# Substitutions in an antibody Fv against the tail terminator

The target is the tail terminator: MARPRLELQKILKDIVPNVYFQPPNNLQMAYPCIIYARDNMDVSYADNGPYRHAIRYEVTVIDQNPDSALVDQVALLPLASHNRFFTADNLNHDVFTLYF

The starting Fv, numbered sequentially along each chain: VH: EVQLQESGPSLVKPSQTLSLTCSVTGDSESFPLWSWIRKFPGNKLEYMGYIRYRGKTNYHPSLKSRISITRDTSKNQHYLQLSSVTTEDTATYYCANGGFAYWGEGTLVTVSA VL: DIVLTQSPATLSVTPGDSVSLSCRASQSVPKLLHWYQQKSHESPRLLIKYQSFLESGIPSRFSGSGSGTDFTLSINSVETEDFGMYFCQQGLKLPFTFGGGTKLEIK

Structure prediction before any mutation:
Amino acid sequence: MARPRLELQKILKDIVPNVYFQPPNNLQMAYPCIIYARDNMDVSYADNGPYRHAIRYEVTVIDQNPDSALVDQVALLPLASHNRFFTADNLNHDVFTLYF
Amino acid sequence: EVQLQESGPSLVKPSQTLSLTCSVTGDSESFPLWSWIRKFPGNKLEYMGYIRYRGKTNYHPSLKSRISITRDTSKNQHYLQLSSVTTEDTATYYCANGGFAYWGEGTLVTVSA
Amino acid sequence: DIVLTQSPATLSVTPGDSVSLSCRASQSVPKLLHWYQQKSHESPRLLIKYQSFLESGIPSRFSGSGSGTDFTLSINSVETEDFGMYFCQQGLKLPFTFGGGTKLEIK
């Protein structure tokens, strides 16, 4: 079984070169980027149907451009939902929840 | 549980504006983005455009001069307007969420004189 | 625009056969290639996302594979409810595009 995080990493790198999983606070990141973190495990069960684990990730697009196309590309991923938007250090942050 | 339903006239005359409404029920997911897609006779699907949270839109370049997508968040509705229609705009029109995981039932719109 | 070319246009099979449907992209779209099924008088339904991930509720007889430009939807032992249209869609570059479809029909 492929590890879900590594597959998600590949998918996000199709969108943008700079992709960081749970980066430490002191990492000097390159922008624009996507950062993501695992924020919950969601387990779905069915009586007699197929069953699979879905892991909830927080996916944040960080870009100086307020009209970033990366935001739209993440919003267009299957089952992406928007959590919040904020600015910090002159960077725009768009936070999504994605089940993978 | 998320359900999308298109509504609007099924017949539109050439040069007029096609106007459709997408009504969304059961959306506990807070999807950020809503799309319109159409299917021509002959089974060709065309992405038309979307509206996302905070009102930003994106339109297929071939439609950009004629298309408008708007929303009313209090009604949980999204609207498609396509101006100056011709018979080549005859299609089944679908609304969908941004990742196309949920589609409306579709509504056939015929453009004829 | 990224052009998606599906082949064959029509595939006639007997229930129980195993089949493969092809989608070829004019530019690389490695993981952002998705597959949809549309039965008569129904709306499209997402089958496979990200090239190879089955959507919830889709039977395991469906699978997807591919490279950056060449993608395959496989159905192992076709059932009668599987007949209909199949479309690929790229989600990498706007405008998003769909393939022309493959009709799976009973022989």
């Amino acid at each position: 079984m492929a590890r879900p995080r590594l597959e998600l990493q590949k998918i996000l790198k199709d969108i943008v070169p700079n992709v960081y999983f749970q980066p430490p606070n002191n990492l000097q990141m390159a922008y624009p980027c996507i950062i993501y973190a695992r924020d919950n495990m969601d387990v779905s069960y069915a009586d007699n149907g197929p069953y699979r684990h879905a892991i909830r990730y927080e996916v944040t697009v960080i870009d100086q451009n307020p009209d970033s196309a990366l935001v739209d590309q993440v919003a267009l991923l299957p089952l992406a939902s928007h959590n919040r938007f904020f600015t910090a250090d002159n960077l725009n942050h768009d936070v999504f929840t994605l089940y993978f | 549980e998320v359900q999308l339903q298109e509504s609007g006239p099924s017949l539109v005359k050439p040069s007029q504006t096609l106007s459709l409404t997408c009504s969304v029920t059961g959306d506990s997911e807070s999807f950020p983005l809503w799309s319109w897609i159409r299917k021509f006779p002959g089974n060709k699907l065309e992405y038309m455009g979307y509206i996302r949270y905070r009102g930003k839109t994106n339109y297929h370049p071939s439609l950009k001069s004629r298309i408008s997508i708007t929303r009313d968040t209090s009604k949980n509705q999204h609207y498609l307007q396509l101006s100056s229609v011709t018979t080549e705009d005859t299609a089944t029109y679908y609304c969908a969420n941004g990742g196309f995981a949920y589609w409306g039932e579709g509504t056939l719109v015929t453009v004829s004189a | 625009d990224i052009v998606l070319t599906q082949s064959p246009a029509t595939l006639s099979v007997t229930p129980g056969d195993s089949v493969s449907l092809s989608c070829r992209a004019s530019q690389s779209v490695p993981k952002l290639l998705h597959w949809y099924q549309q039965k008569s008088h129904e709306s499209p339904r997402l089958l496979i996302k990200y090239q190879s991930f089955l959507e919830s509720g889709i039977p395991s007889r469906f699978s997807g594979s591919g490279s950056g430009t060449d993608f395959t939807l496989s159905i192992n032992s076709v059932e009668t409810e599987d007949f209909g249209m199949y479309f690929c869609q790229q989600g990498l570059k706007l405008p998003f595009t769909f393939g022309g479809g493959t009709k799976l029909e009973i022989k």

All structures and effects on binding here are a model's predictions, presumably reasonable but not measured.

## Light F53M and L92Y

Is binding diminished in the light F53M/L92Y mutant?

No, predicted binding is undiminished, and the parent sequence stays. Light M53 keeps the phenylalanine's contact with target F100 but not E7. Light Y92 gives up leucine's packing on target D14 and backbone hydrogen bond to Q73, suggesting that these contacts are dispensable.

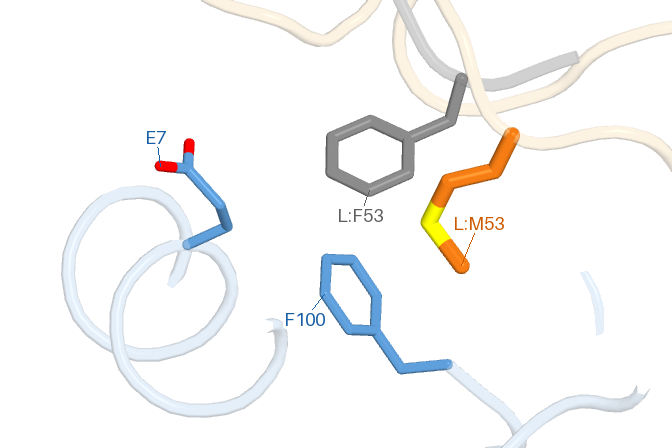
Light F53M beside target E7 and F100, with the old side chain gray, the new one orange and target residues blue. Only one of the repeated predictions is pictured each time, with dashes for its possible hydrogen bonds; the description keeps to bonds found in a majority of the models.

## Heavy L33Y and A101M

What do heavy L33Y and A101M do to the interaction?

They greatly loosen the predicted interaction and are discarded. In the parent sequence, heavy L33 rests on target A75 and L76, and heavy A101 on target L79. The larger replacements may crowd these sites, but the mutant cannot be placed reliably.

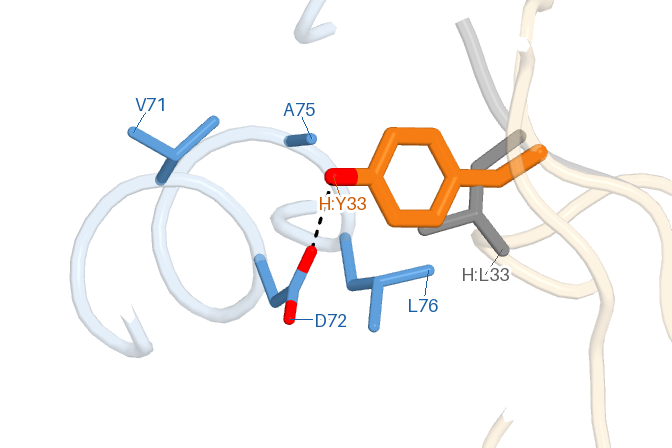
Heavy L33Y with target V71, D72, A75 and L76.

## Heavy R52N and A101E

Do heavy R52N and A101E help, hurt or make no difference?

They help predicted binding, and this mutant becomes the parent sequence. Heavy N52 replaces arginine's salt bridge to target D72 with a hydrogen bond. Heavy E101 keeps alanine's contact with target L79, adding packing on P78 and a hydrogen bond to the L79 backbone. A carboxylate suits a backbone NH, though either substitution could supply the gain.

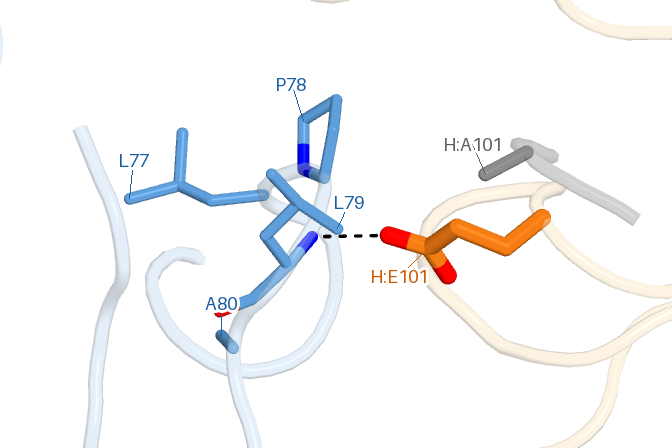
Heavy A101E with target L77, P78, L79 and A80.

## Heavy S30G and light F53M

Is binding diminished by heavy S30G with light F53M?

No, it is predicted to be enhanced, and both carry forward. Heavy G30 retains serine's backbone-to-backbone hydrogen bond with target H82, and light M53 meets target F100 as phenylalanine does. These unchanged contacts do not explain the improvement.

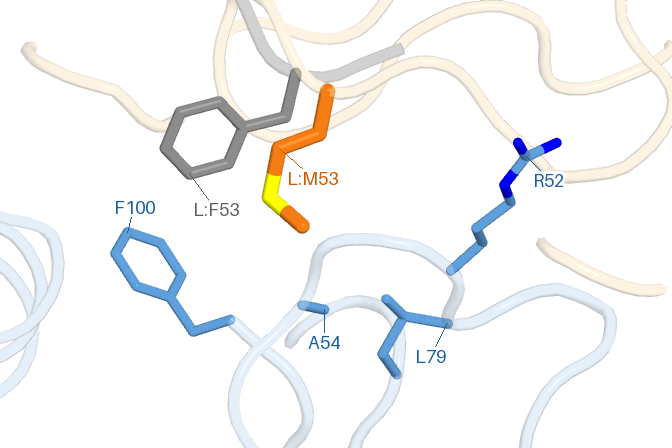
Light F53M with target R52, A54, L79 and F100.

## Heavy E29K and L33I

How do heavy E29K and L33I affect the interaction?

The modelled interaction holds, and neither is adopted. Heavy position 29 has no lasting target contact with either charge. Heavy I33 loses leucine's contact with target D72 but still covers A75 and L76, so a similar aliphatic side chain seems adequate.

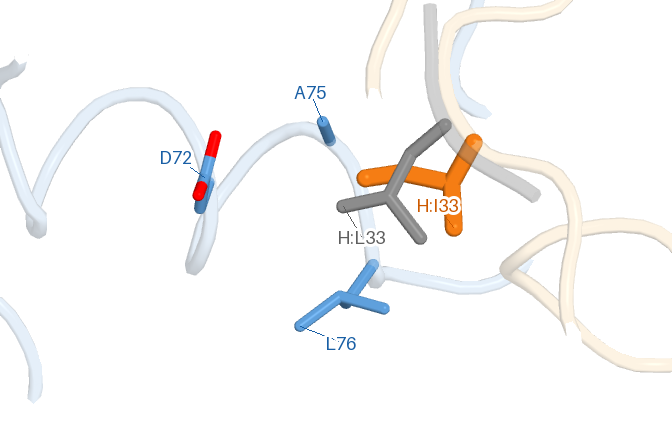
Heavy L33I with target D72, A75 and L76.

## Heavy G98M

How does heavy G98M rate: helpful, harmful or neutral?

It is very harmful to predicted binding and is dropped. Heavy G98 only grazes target A75 and L76, and with methionine no dependable pose emerges. There is probably too little room, or the loop needs glycine's flexibility.

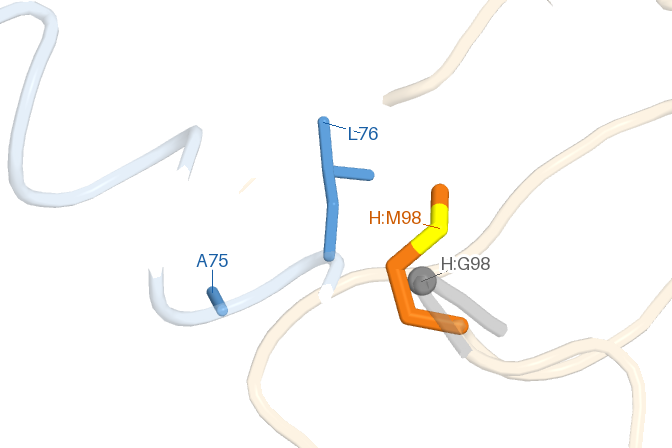
Heavy G98M with target A75 and L76.

## Light S56K

Is binding diminished in the light S56K mutant?

No, computed binding is about the same, and the parent sequence stands. Serine and lysine both merely brush target P50, so the added charge apparently finds no partner.

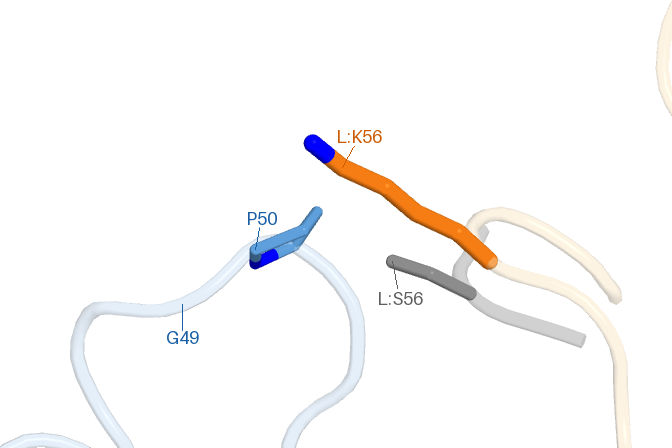
Light S56K with target G49 and P50.

## Heavy K56R and G99A

What do heavy K56R and G99A do to the interaction?

They loosen the predicted interaction and are not kept. Heavy R56 preserves lysine's salt bridge to target D72 but loses its packing on D67. Heavy A99 presses on target P78, where glycine only skims A75 through P78. Either the lost packing or crowding by the methyl group could be responsible.

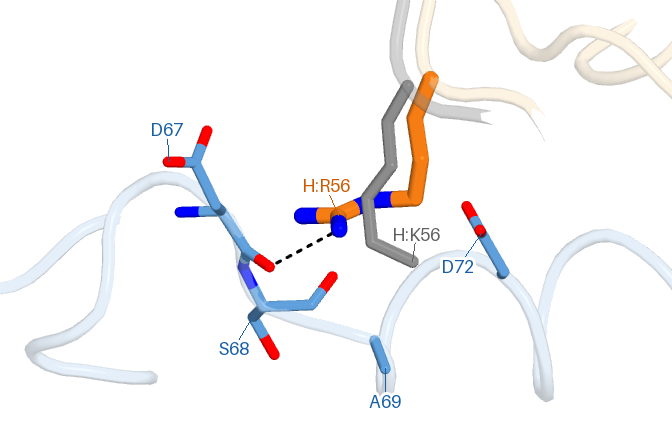
Heavy K56R with target D67, S68, A69 and D72.

## Heavy G30A and G99S

Are heavy G30A and G99S helpful, harmful or neutral?

They hurt predicted binding badly, so both glycines stay. Heavy A30 keeps the backbone bond to target H82. Heavy S99 packs against target P78, while heavy Y50 loses target L76 and light Y50 loses target L77. As with alanine, a side chain at heavy 99 may displace the target, though neither mutant isolates this.

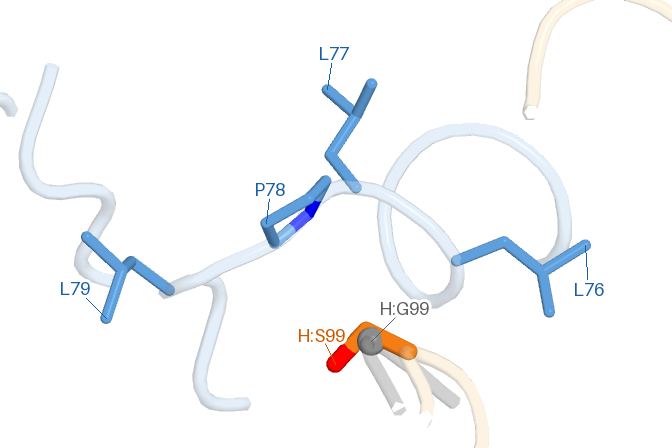
Heavy G99S with target L76, L77, P78 and L79.

## Heavy Y50K and light H34F

Is binding diminished by heavy Y50K with light H34F?

Yes, predicted binding falls sharply, and the pair is discarded. In the parent sequence, heavy Y50 hydrogen-bonds to target D72 and lies against D72 and L76, while light H34 meets target P78. Lysine lacks a flat packing face, but the mutant's pose is too uncertain to assign a cause.

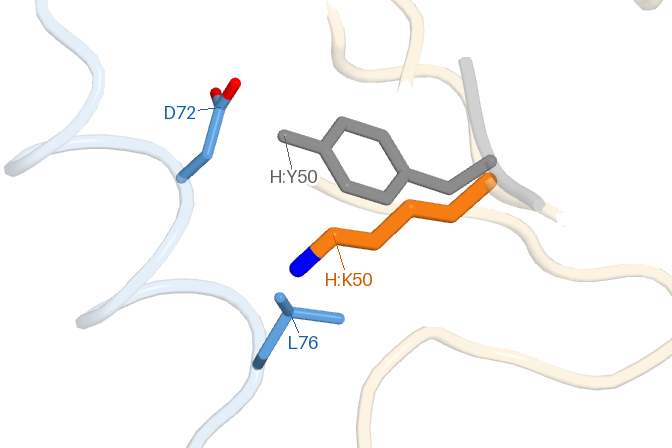
Heavy Y50K, overlaid on the parent's pose, with target D72 and L76.

## Heavy E101R

What does heavy E101R do to the interaction?

It loosens the modelled interaction, so glutamate stays. Arginine packs against target L79 but loses glutamate's hydrogen bond to that residue's backbone. Since arginine's side chain donates hydrogen bonds, this single substitution suggests that the site prefers an acceptor or a negative charge.

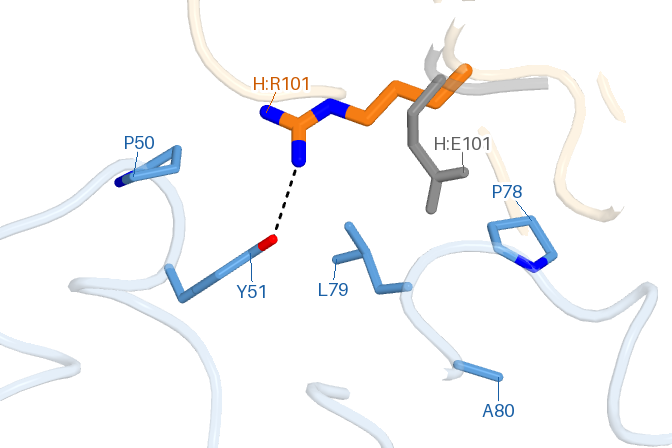
Heavy E101R with target Y51, P78, L79 and A80.

## Heavy Y53W and K56G

Do heavy Y53W and K56G help, hurt or make no difference?

They hurt predicted binding and are dropped. Heavy W53 touches target V71 in place of tyrosine's packing on H82 and hydrogen bond to D94. Heavy G56 forfeits lysine's contact with target D67 and salt bridge to D72. Both remove a partner for a target aspartate, so either may matter.

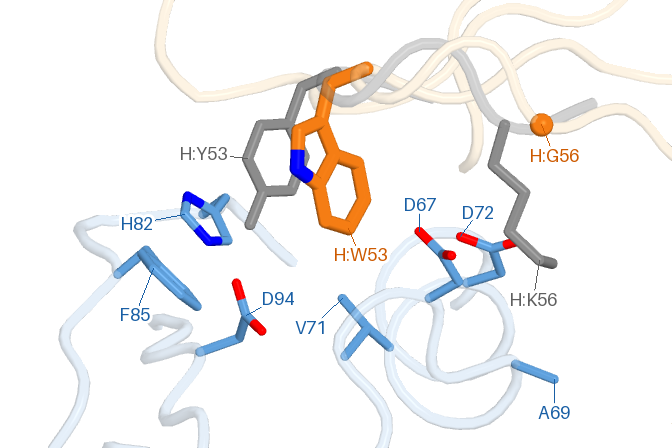
Heavy Y53W and K56G with target D67, V71, D72, H82 and D94.

## Light K49V

Is binding diminished in the light K49V mutant?

No, predicted binding is enhanced, and valine enters the parent sequence. This framework position contacts target P78 and L79 before and after. Both are nonpolar, so valine plausibly covers them without the cost of partly burying a charge.

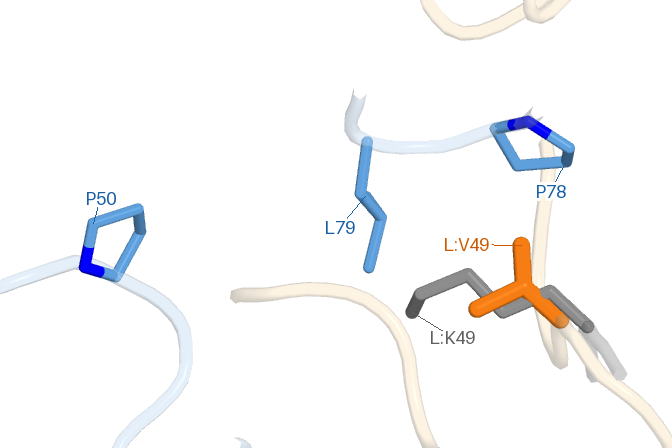
Light K49V with target P50, P78 and L79.

## Heavy Y50F

What does heavy Y50F do to the interaction?

Nothing notable: the predicted interaction holds, and the parent sequence keeps tyrosine. Phenylalanine loses the hydrogen bond to target D72 but still lies against D72 and L76. The ring appears to matter more than the hydroxyl.

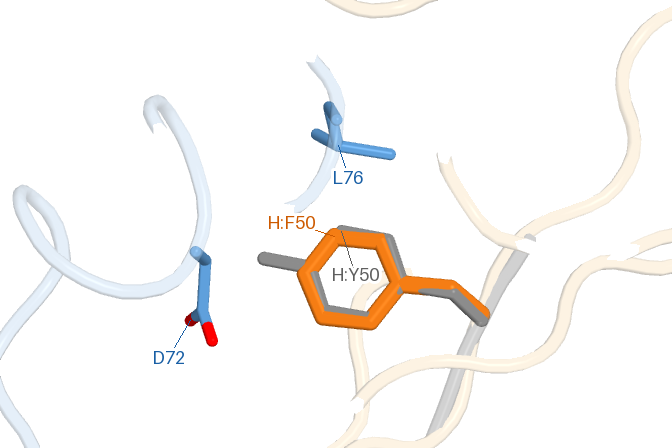
Heavy Y50F with target D72 and L76.

## Light K31V and V49K

How do light K31V and V49K rate: helpful, harmful or neutral?

They harm computed binding and are not adopted. Light V31 packs against target R3, E7, I11 and F100 but lacks lysine's salt bridge to E7. Light K49 returns a charge beside target P78 and L79. That reverses a favorable substitution and could alone explain the decline.

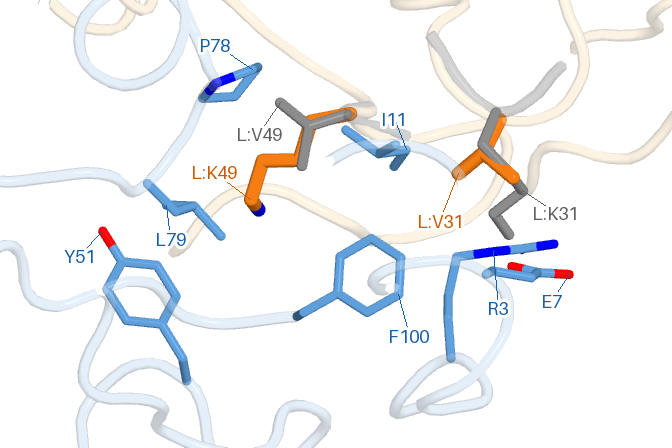
Light K31V and V49K with target R3, E7, I11, P78, L79 and F100.

## Heavy E101L and light L94Y

Is binding diminished by heavy E101L with light L94Y?

Yes, it is predicted to be greatly diminished, and neither is kept. Heavy L101 loses glutamate's packing and backbone bond at target L79, and light Y94 loses leucine's contact with target L76. Neither finds a steady new partner, and their shares of the loss are unknown.

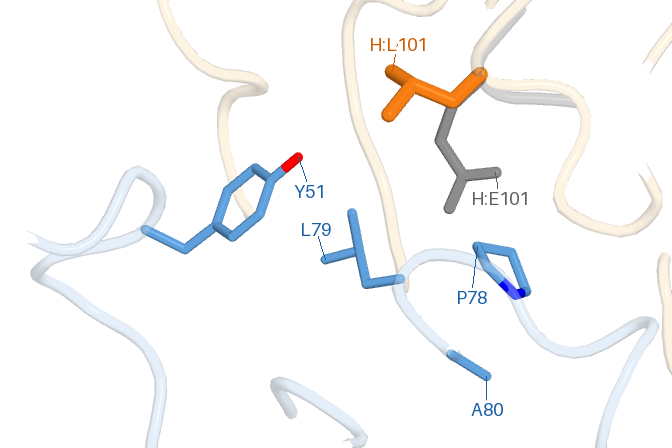
Heavy E101L with target Y51, P78, L79 and A80.

## Heavy P32Q and light Y50W

How do heavy P32Q and light Y50W affect the interaction?

They loosen the predicted interaction severely and are discarded. Heavy Q32 keeps proline's contacts with target A75 and H82 and adds a hydrogen bond to H82. Light W50 retains target I11, P78 and F100 and adds L77, but loses tyrosine's bond to the P78 backbone. Losing that bond or proline's rigidity may outweigh the additions.

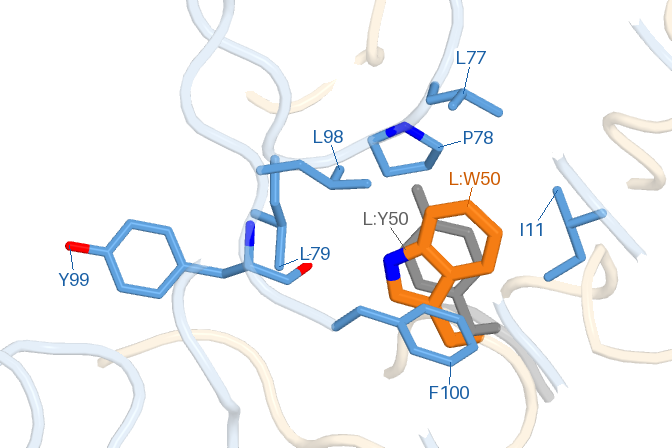
Light Y50W with target I11, L77, P78 and F100.

## Heavy Y53G and G98Y

Do heavy Y53G and G98Y help, hurt or make no difference?

They hurt predicted binding greatly, and the parent sequence stands. Heavy G53 loses tyrosine's hydrogen bond to target D94. Unlike glycine, heavy Y98 packs against target A75, L76, A80 and S81, hydrogen-bonding to S81 and the A80 backbone. Bulk here may again be costly despite the new contacts, although the loss at heavy 53 could also contribute.

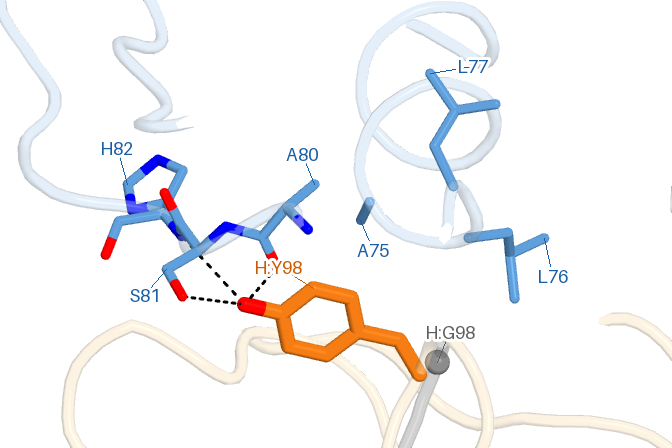
Heavy G98Y with target A75, L76, A80 and S81.

## Heavy S30G, R52N and A101E with light K49V and F53M

The best design carries these five substitutions and is predicted to bind far better than the start, with a confidently modelled interface.

Its sequence is: VH: EVQLQESGPSLVKPSQTLSLTCSVTGDSEGFPLWSWIRKFPGNKLEYMGYINYRGKTNYHPSLKSRISITRDTSKNQHYLQLSSVTTEDTATYYCANGGFEYWGEGTLVTVSA VL: DIVLTQSPATLSVTPGDSVSLSCRASQSVPKLLHWYQQKSHESPRLLIVYQSMLESGIPSRFSGSGSGTDFTLSINSVETEDFGMYFCQQGLKLPFTFGGGTKLEIK

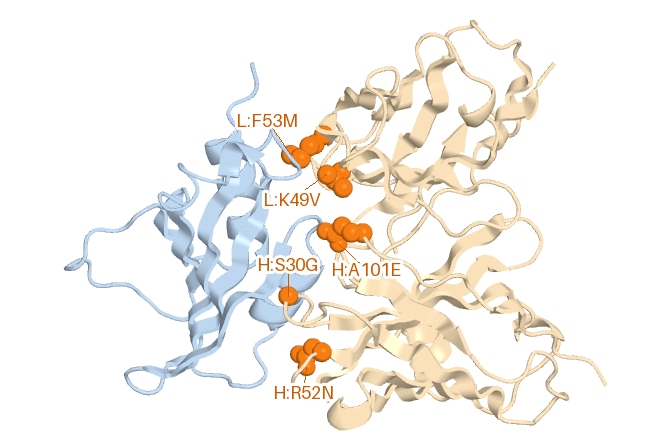
The final complex, with the target pale blue, the binder pale orange and side chains that differ from the start as orange spheres.

What does this target want from a binder? Along the target helix bearing D72, A75 and L76, the predictions favor an aliphatic residue at heavy 33 and an aromatic ring at heavy 50, with light L94 and F96 also covering target L76. Polar partners meet the aspartates: heavy N52 and K56 at target D72, and heavy Y53 at target D94. Heavy G30 and P32 hold target H82.

Around target P78 and L79, single substitutions give the clearest preferences: nonpolar valine over lysine at light 49, and glutamate, which bonds to the target backbone, over arginine at heavy 101. The favored design also keeps light Y50 bonded to the target P78 backbone, light M53 against target F100, and light K31 paired with target E7.

The predictions argue against enlarging heavy G98 and, less certainly, heavy G99. They also disfavor positive charge beside target P78 and L79, and mutants that trade polar partners for larger rings. Added contacts alone are a poor guide to better predicted binding.